# Tuning a minibinder against a Marinobacter DUF6285 protein

The target was a DUF6285 domain-containing protein from Marinobacter, possibly just one domain of it.

Target sequence: MINEPDSRDLLTEARQVLLDSLVPDLAGEHKYQALMIANAMGMAIREIEQRAQGEPEATDRSLSKFMAGHQLPDDPSKGEQTLARALRDRRLDGDDPELRSVLKGMTEARLRINNPGFLK

Starting 67-residue minibinder: DEDFEFLKFVVSNHLKVYGGGVTELAKQLKKAVKDKDKEKALEVIGKMIDKSPKFYYLEVMIYVYFP

Structure prediction before any mutation:
Amino acid sequence: MINEPDSRDLLTEARQVLLDSLVPDLAGEHKYQALMIANAMGMAIREIEQRAQGEPEATDRSLSKFMAGHQLPDDPSKGEQTLARALRDRRLDGDDPELRSVLKGMTEARLRINNPGFLK
Amino acid sequence: DEDFEFLKFVVSNHLKVYGGGVTELAKQLKKAVKDKDKEKALEVIGKMIDKSPKFYYLEVMIYVYFP
Repeated sequence: MINEPDSRDLLTEARQVLLDSLVPDLAGEHKYQALMIANAMGMAIREIEQRAQGEPEATDRSLSKFMAGHQLPDDPSKGEQTLARALRDRRLDGDDPELRSVLKGMTEARLRINNPGFLK
Repeated sequence: DEDFEFLKFVVSNHLKVYGGGVTELAKQLKKAVKDKDKEKALEVIGKMIDKSPKFYYLEVMIYVYFP
């Protein structure tokens, strides 16, 4: 099944117009804001590609397993909040190698979207 | 220190994505991390969390990677 134009096509075209046609005419804070918007579009394109490959689901499964193994609430929308509170309250050890492995995976997944050059 | 260099990178990178609405707090956080002031970093991140739950990720990273 082919969706046309799909979300990646739409974002790619919009980002191109923004960078080529609008940004050159901007200055100061408005130019910075426009570049941030263009960067967000690039990140959205990469997130859509990664979701099509199933990578976010693998990361979510890894975190869920860790949370269940430590008797922590397993709400994916609040996983980082739950981890932060557990660390704050010393219910988790910041040196726990399983925690550090999960965090490394989460960070790598984010970098594939927002800074893939770091992973090269 | 590998952990600390990683933390600095993670903070900087996260703030490029989410820092636009909290520019002054973002500057304070980067300075606290650069100055190796963990207590100040946690104080600032607490204020940032009040503005957006997207900053809980950084609180986790500070607890794990700040020496």

The site was mostly helical. The binder's fourth helix covered a hydrophobic patch formed by target L83, A84, L87 and L103, bordered by the charged E80, R88, R100 and R110. Its first helix reached target L111, N114, N115 and F118.

All structures and binding effects described here came from prediction, not laboratory measurement. Each variant added binder mutations to the best design so far, called the template, and was compared with it.

## D3Q+Y57S

Binder D3 formed a salt bridge with target R100, while Y57 lay against target E80 and R110 and hydrogen-bonded to T107. The predicted verdict on this pair was reduced binding.

Q3 still hydrogen-bonded to R100, but S57 hardly reached E80 or R110, and binder N13 lost its bond to target N114. Losing either the charge pair or the ring could have been responsible.

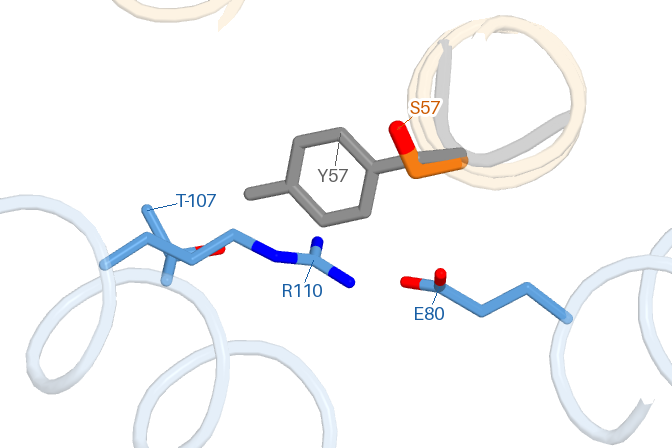
Y57S beside target E80, T107 and R110, with the old side chain gray, the new one orange and target residues blue. These views use one predicted model apiece and draw its polar contacts as dashes; the text counts only contacts that most of the models share.

## F9Y+Y56E

Binder F9 rested on target L111 and F118, and Y56 on target E80 and Q81. Relative to the template, predicted binding deteriorated sharply.

The binder could not be placed reliably, so its new contacts were unknown. Repulsion between the new glutamate and target E80 may have contributed.

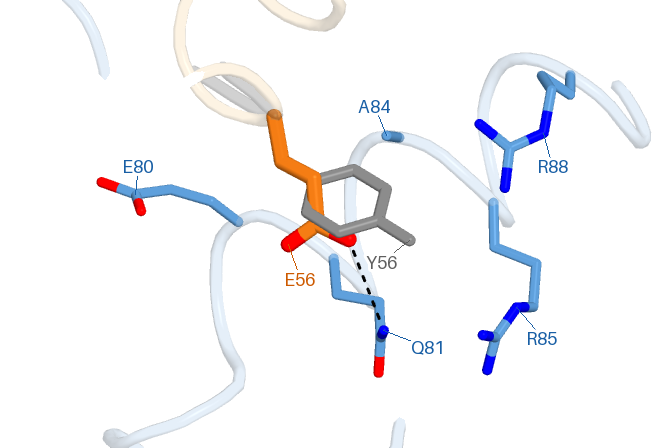
Y56E with target E80, Q81, A84, R85 and R88.

## Y56I+E59I

This variant replaced the same binder tyrosine along with E59, which touched target A84 and formed a salt bridge with R88. With both isoleucines, the design ranked far below the template in predicted binding.

Again, no trustworthy pose emerged. Removing a broad ring and a charge pair together plausibly left the fourth helix poorly anchored.

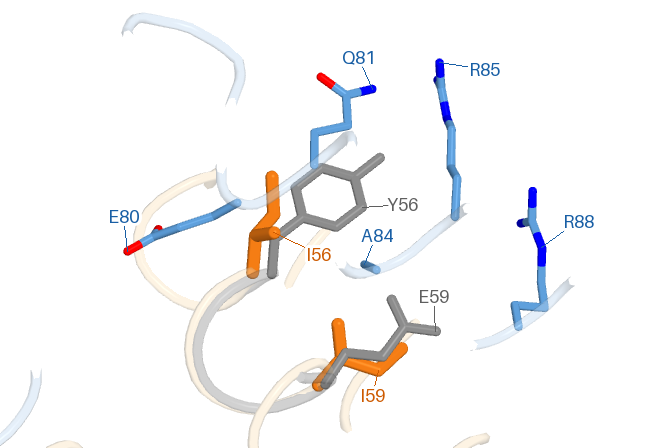
Y56I+E59I with target E80, Q81, A84, R85 and R88.

## E2K+H14F+Y63W

Binder E2 had no stable target contact, H14 grazed target R110, and Y63 lay on target L87 and R88. The computed verdict was improved binding, and this variant became the template.

K2 stayed free and F14 still only grazed R110. W63 kept the tyrosine's partners, while binder Y56 gained contact with target A84. The larger indole may have covered the leucine and the arginine's aliphatic stem better, though no mutation was tested alone.

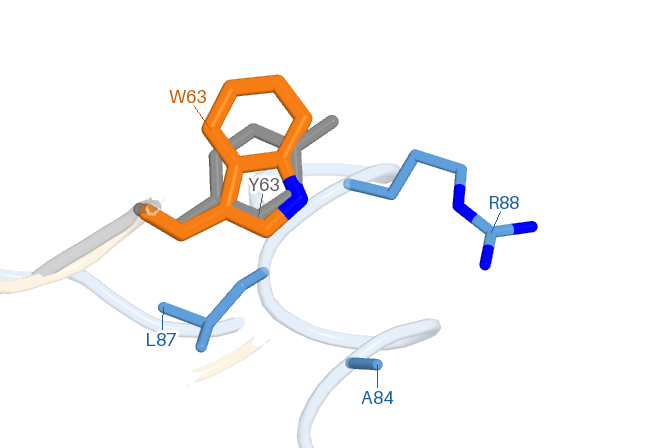
Y63W beside target A84, L87 and R88.

## F6L+Y57H+M61F

Binder F6 touched target T107, M61 touched target L103, and Y57 spanned target E80, T107 and R110. Against the new template, modelled binding fell steeply.

L6 scarcely reached T107, while F61 stayed on L103. H57 kept its packing but hydrogen-bonded to E80 instead of T107. Binder V17 traded target N114 for M43, and N13 lost its bonds to target N114 and N115, suggesting that the first helix had shifted.

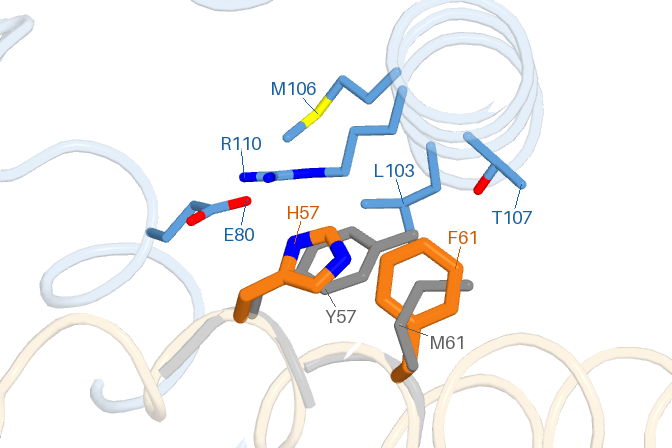
Y57H+M61F among target E80, L103, M106, T107 and R110.

## N13T+Y56S

Binder N13 hydrogen-bonded to target N114 and N115, and Y56 now covered target E80, Q81 and A84. With these mutations, the design was expected to bind less well than the template.

T13 made only glancing contacts, S56 no longer reached A84, and binder M61 left target L103. Both replacements were probably too short to do the original jobs.

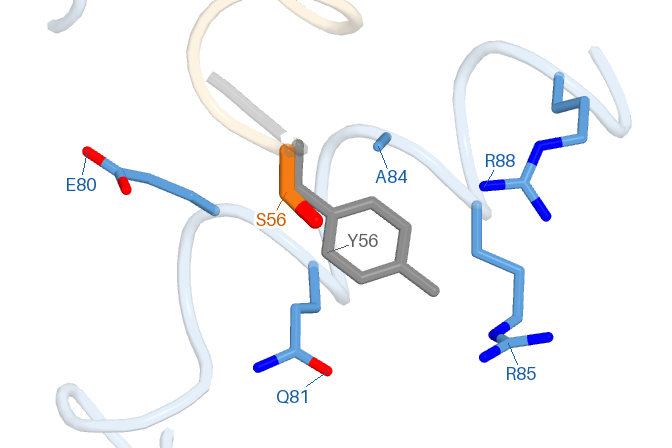
Y56S with target E80, Q81, A84, R85 and R88.

## N13D+K16R

Binder N13, bonded to target N114 and N115, was mutated together with K16, which had no lasting target partner. The verdict was a predicted gain in binding, and both mutations entered the template.

D13 packed against N115 and hydrogen-bonded to it, while R16 bonded to the backbone of N114. The pair seemed to divide the work, with aspartate as acceptor and the long arginine as donor.

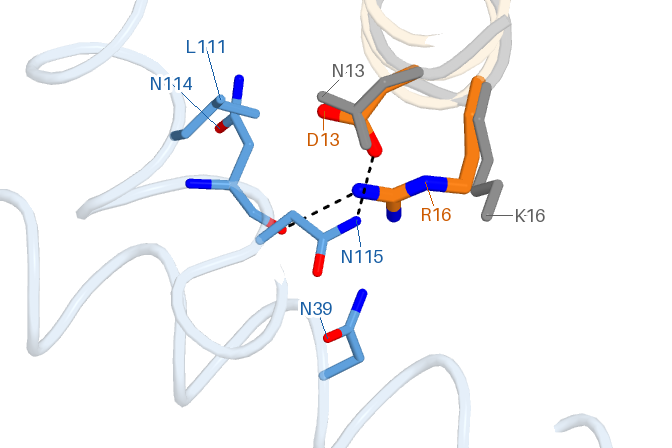
N13D+K16R near target N39, L111, N114 and N115.

## F9I+D13S+Y57F

Binder F9 covered target L111 and F118, D13 held target N115, and Y57 bonded to target T107. Compared with the template, computed binding weakened.

I9 kept only F118, S13 barely engaged, and binder R16 lost its backbone bond. F57 packed against target E80, M106 and R110 but had no hydroxyl to offer T107. The missing hydrogen bonds and reduced packing at position 9 may both have mattered.

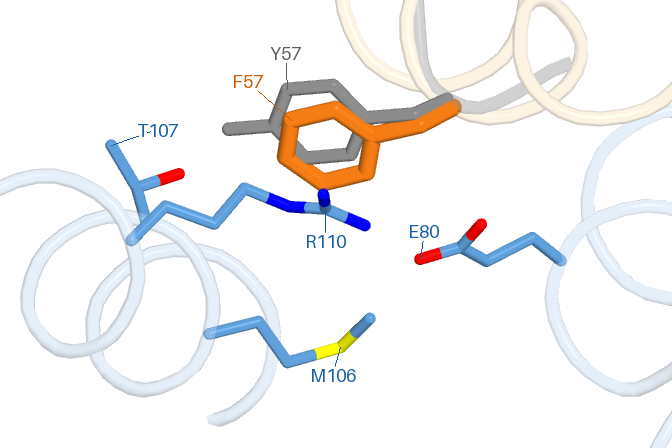
Y57F among target E80, M106, T107 and R110.

## F14W+Y57K

Binder F14 brushed target R110, which Y57 also contacted along with E80 and T107. With this pair, the design ranked well below the template in predicted binding.

W14 packed against R110 and K57 kept a bond to T107, but the lysine put a positive charge beside R110. That repulsion was a likely cost, as was the loss of the binder's hydrogen bonds to target N114 and N115.

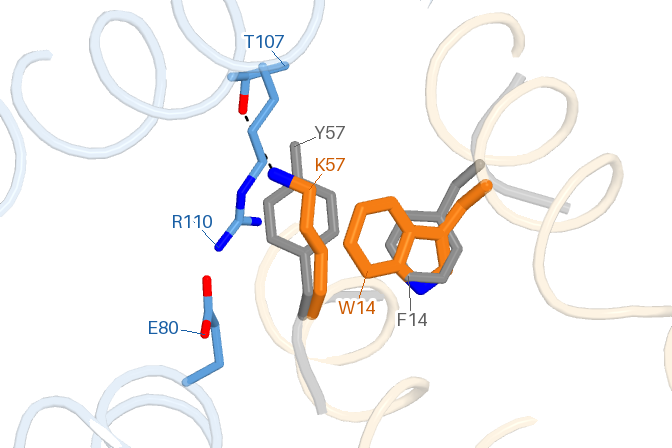
F14W+Y57K beside target E80, T107 and R110.

## Y56Q+V64Q

Binder Y56 lay across target E80, Q81 and A84. V64 nestled among target L87, G94, L99, R100 and L103, with a backbone hydrogen bond to R100. The modelled verdict was reduced binding.

Q56 lost A84. Q64 bonded to the G94 backbone but packed only against G94 and L103, and binder E59 lost its salt bridge. A polar amide probably suited this greasy pocket poorly.

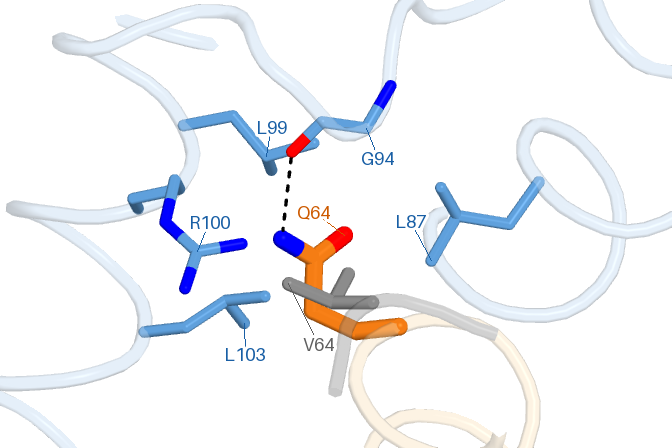
V64Q among target L87, G94, L99, R100 and L103.

## F9Y+E59A

Binder F9 sat on target L111 and F118, while E59 touched target A84 and paired with R88. Relative to the template, predicted binding declined.

Y9 kept its packing and bonded to target N115, but binder D13 lost its own bond there. A59 could form no salt bridge. The variant apparently exchanged one hydrogen bond for another while giving up a charge pair.

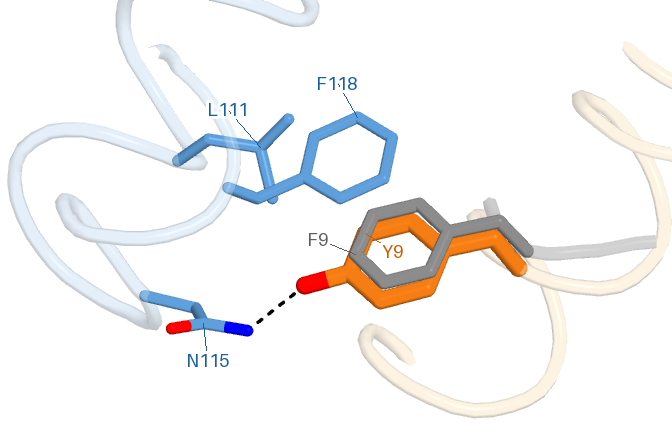
F9Y beside target L111, N115 and F118.

## D13P+W63L+V64I

Binder D13 bonded to target N115, W63 covered target L87 and R88, and V64 filled the neighboring pocket. With all three mutated, the design was expected to bind far less well than the template.

L63 and I64 preserved the old contacts, and L63 added target A84. P13 packed against target L111 and F118, but the bonds to N114 and N115 vanished. Proline lacks a backbone NH and may have distorted the first helix.

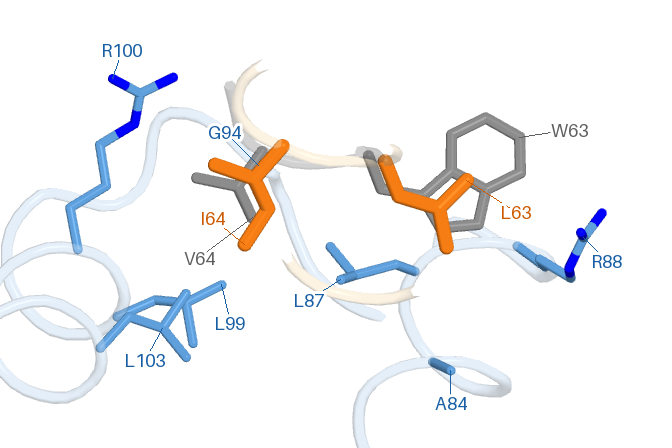
W63L+V64I with target residues including L87, R88, R100 and L103.

## D13K+W63L

Here binder D13, the partner of target N115, became lysine, while W63, on target L87 and R88, again became leucine. The predicted verdict was weaker binding.

K13 only skimmed N115, and binder R16 lost its bond. L63 again reached target A84 as binder Y56 lost it. The drop was milder than in the preceding variant, consistent with an extra cost from proline, although position 64 also differed.

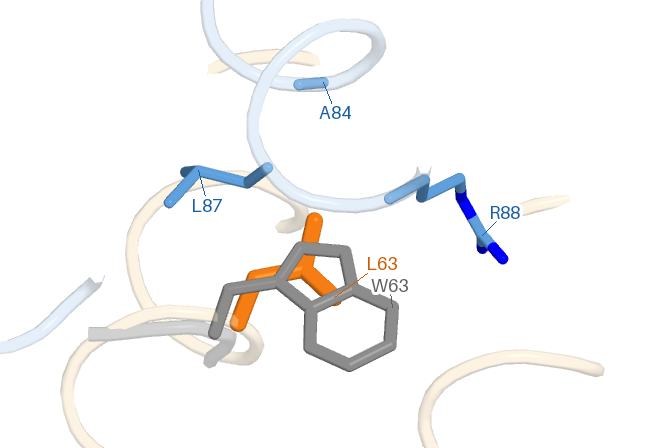
W63L beside target A84, L87 and R88.

## F6Y+K36R

Binder F6 had rested on target T107 in the starting design, while K36 sat in a loop with no steady partner on the target. Relative to the template, computed binding improved, and both mutations were carried forward.

Y6 only brushed target K104 and T107, and R36 remained unengaged. The contacts did not explain the gain.

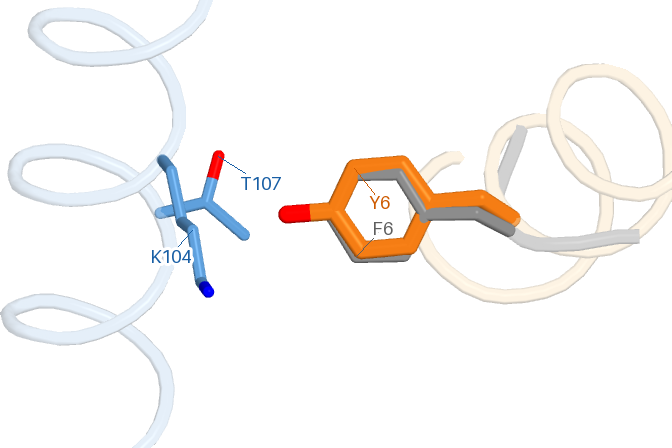
F6Y beside target K104 and T107.

## Y57Q+M61Y

Binder Y57 packed against target E80, T107 and R110 and bonded to T107, which M61 now just grazed. With these mutations, the design fell far below the template in modelled binding.

Q57 retained only E80. Y61 reached target L103, and binder Y6 gained packing and a bond to target E108, but binder D13 and R16 lost their hydrogen bonds. The additions apparently could not offset those bonds and the missing ring.

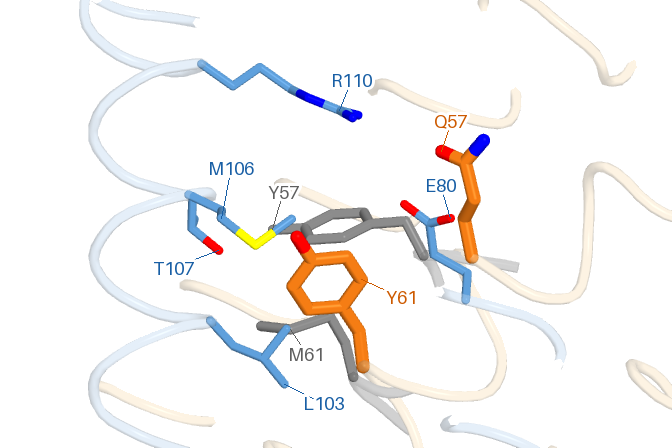
Y57Q+M61Y among target E80, L103, M106, T107 and R110.

## R16Q+Y56H

Binder R16 bonded to the backbone of target N114, and Y56 covered target E80, Q81 and A84. The computed verdict was greatly reduced binding.

Q16 found no stable partner, H56 missed A84, and binder D13 let go of target N115. Loosening both helices at once could account for the large drop.

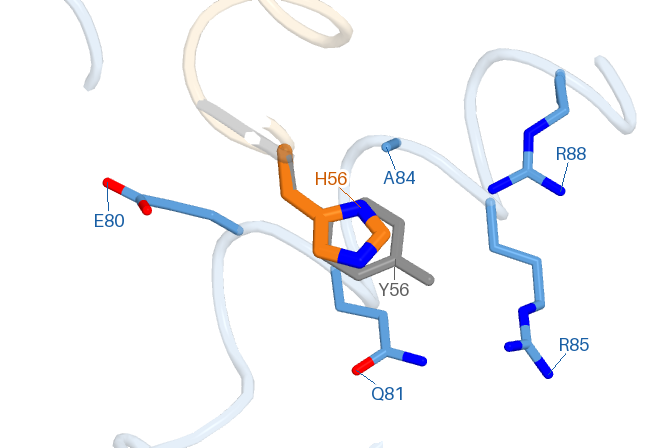
Y56H with target E80, Q81, A84, R85 and R88.

## W63Y+F66L

Binder W63 lay on target L87 and R88, while the binder's loop residue F66 had no lasting target contact. Relative to the template, predicted binding stayed about the same, so the template was kept.

Y63 held the same partners and L66 stayed free, though binder V64 lost contact with L87. Either ring seemed adequate, a caution against crediting tryptophan alone for the earlier gain.

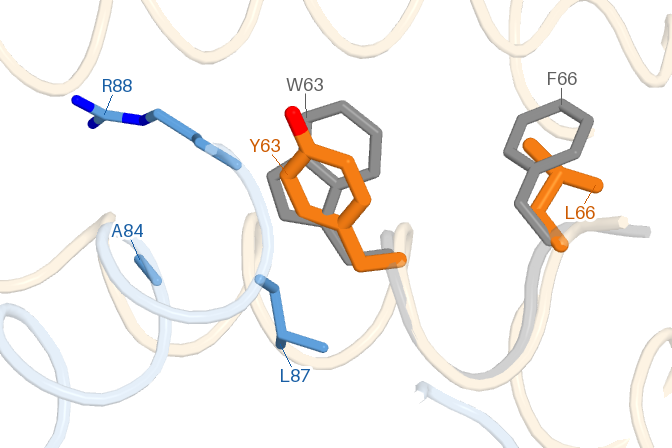
W63Y+F66L with target A84, L87 and R88.

## The final design

The best design carried E2K+F6Y+N13D+H14F+K16R+K36R+Y63W. It was predicted to bind far better than the start, with a confidently modelled interface.

Final sequence: DKDFEYLKFVVSDFLRVYGGGVTELAKQLKKAVKDRDKEKALEVIGKMIDKSPKFYYLEVMIWVYFP

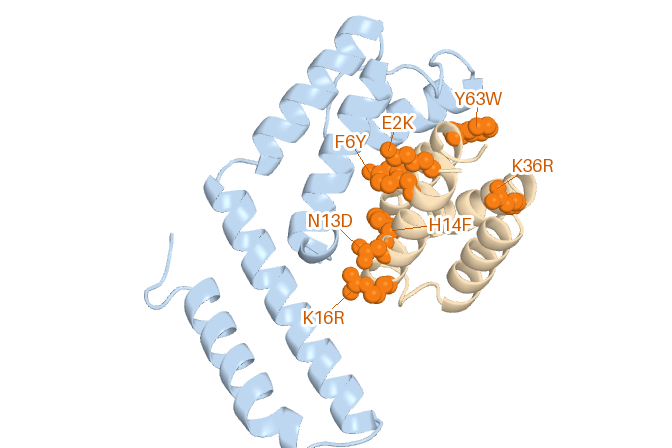
The final complex, with the target pale blue, the binder pale orange and side chains that differ from the start as orange spheres.

## What this target wants from a binder

On the binder's fourth helix, the predictions favored compact hydrophobic residues, V60 and V64, against the target's leucine-rich patch, with an aromatic ring at 63 and acidic E59 facing target R88. Tyrosine was preferred at both 56 and 57, the latter supplying a ring for target R110 and a hydroxyl for T107. Every variant replacing either tyrosine fared worse, though always with other mutations present.

On the first helix, they favored F9 against target L111 and F118, an acceptor, D13, for target N115, and a long donor, R16, for the N114 backbone. Binder D3 paired with target R100, and V17 packed against target M43 and N114.

The predictions argued against short side chains or positive charge at binder position 57, negative charge at 56, a polar residue at 64, proline at 13 and removing the acid at 59. New contacts generally failed to help when the hydrogen bonds to target N114 and N115 were lost along the way.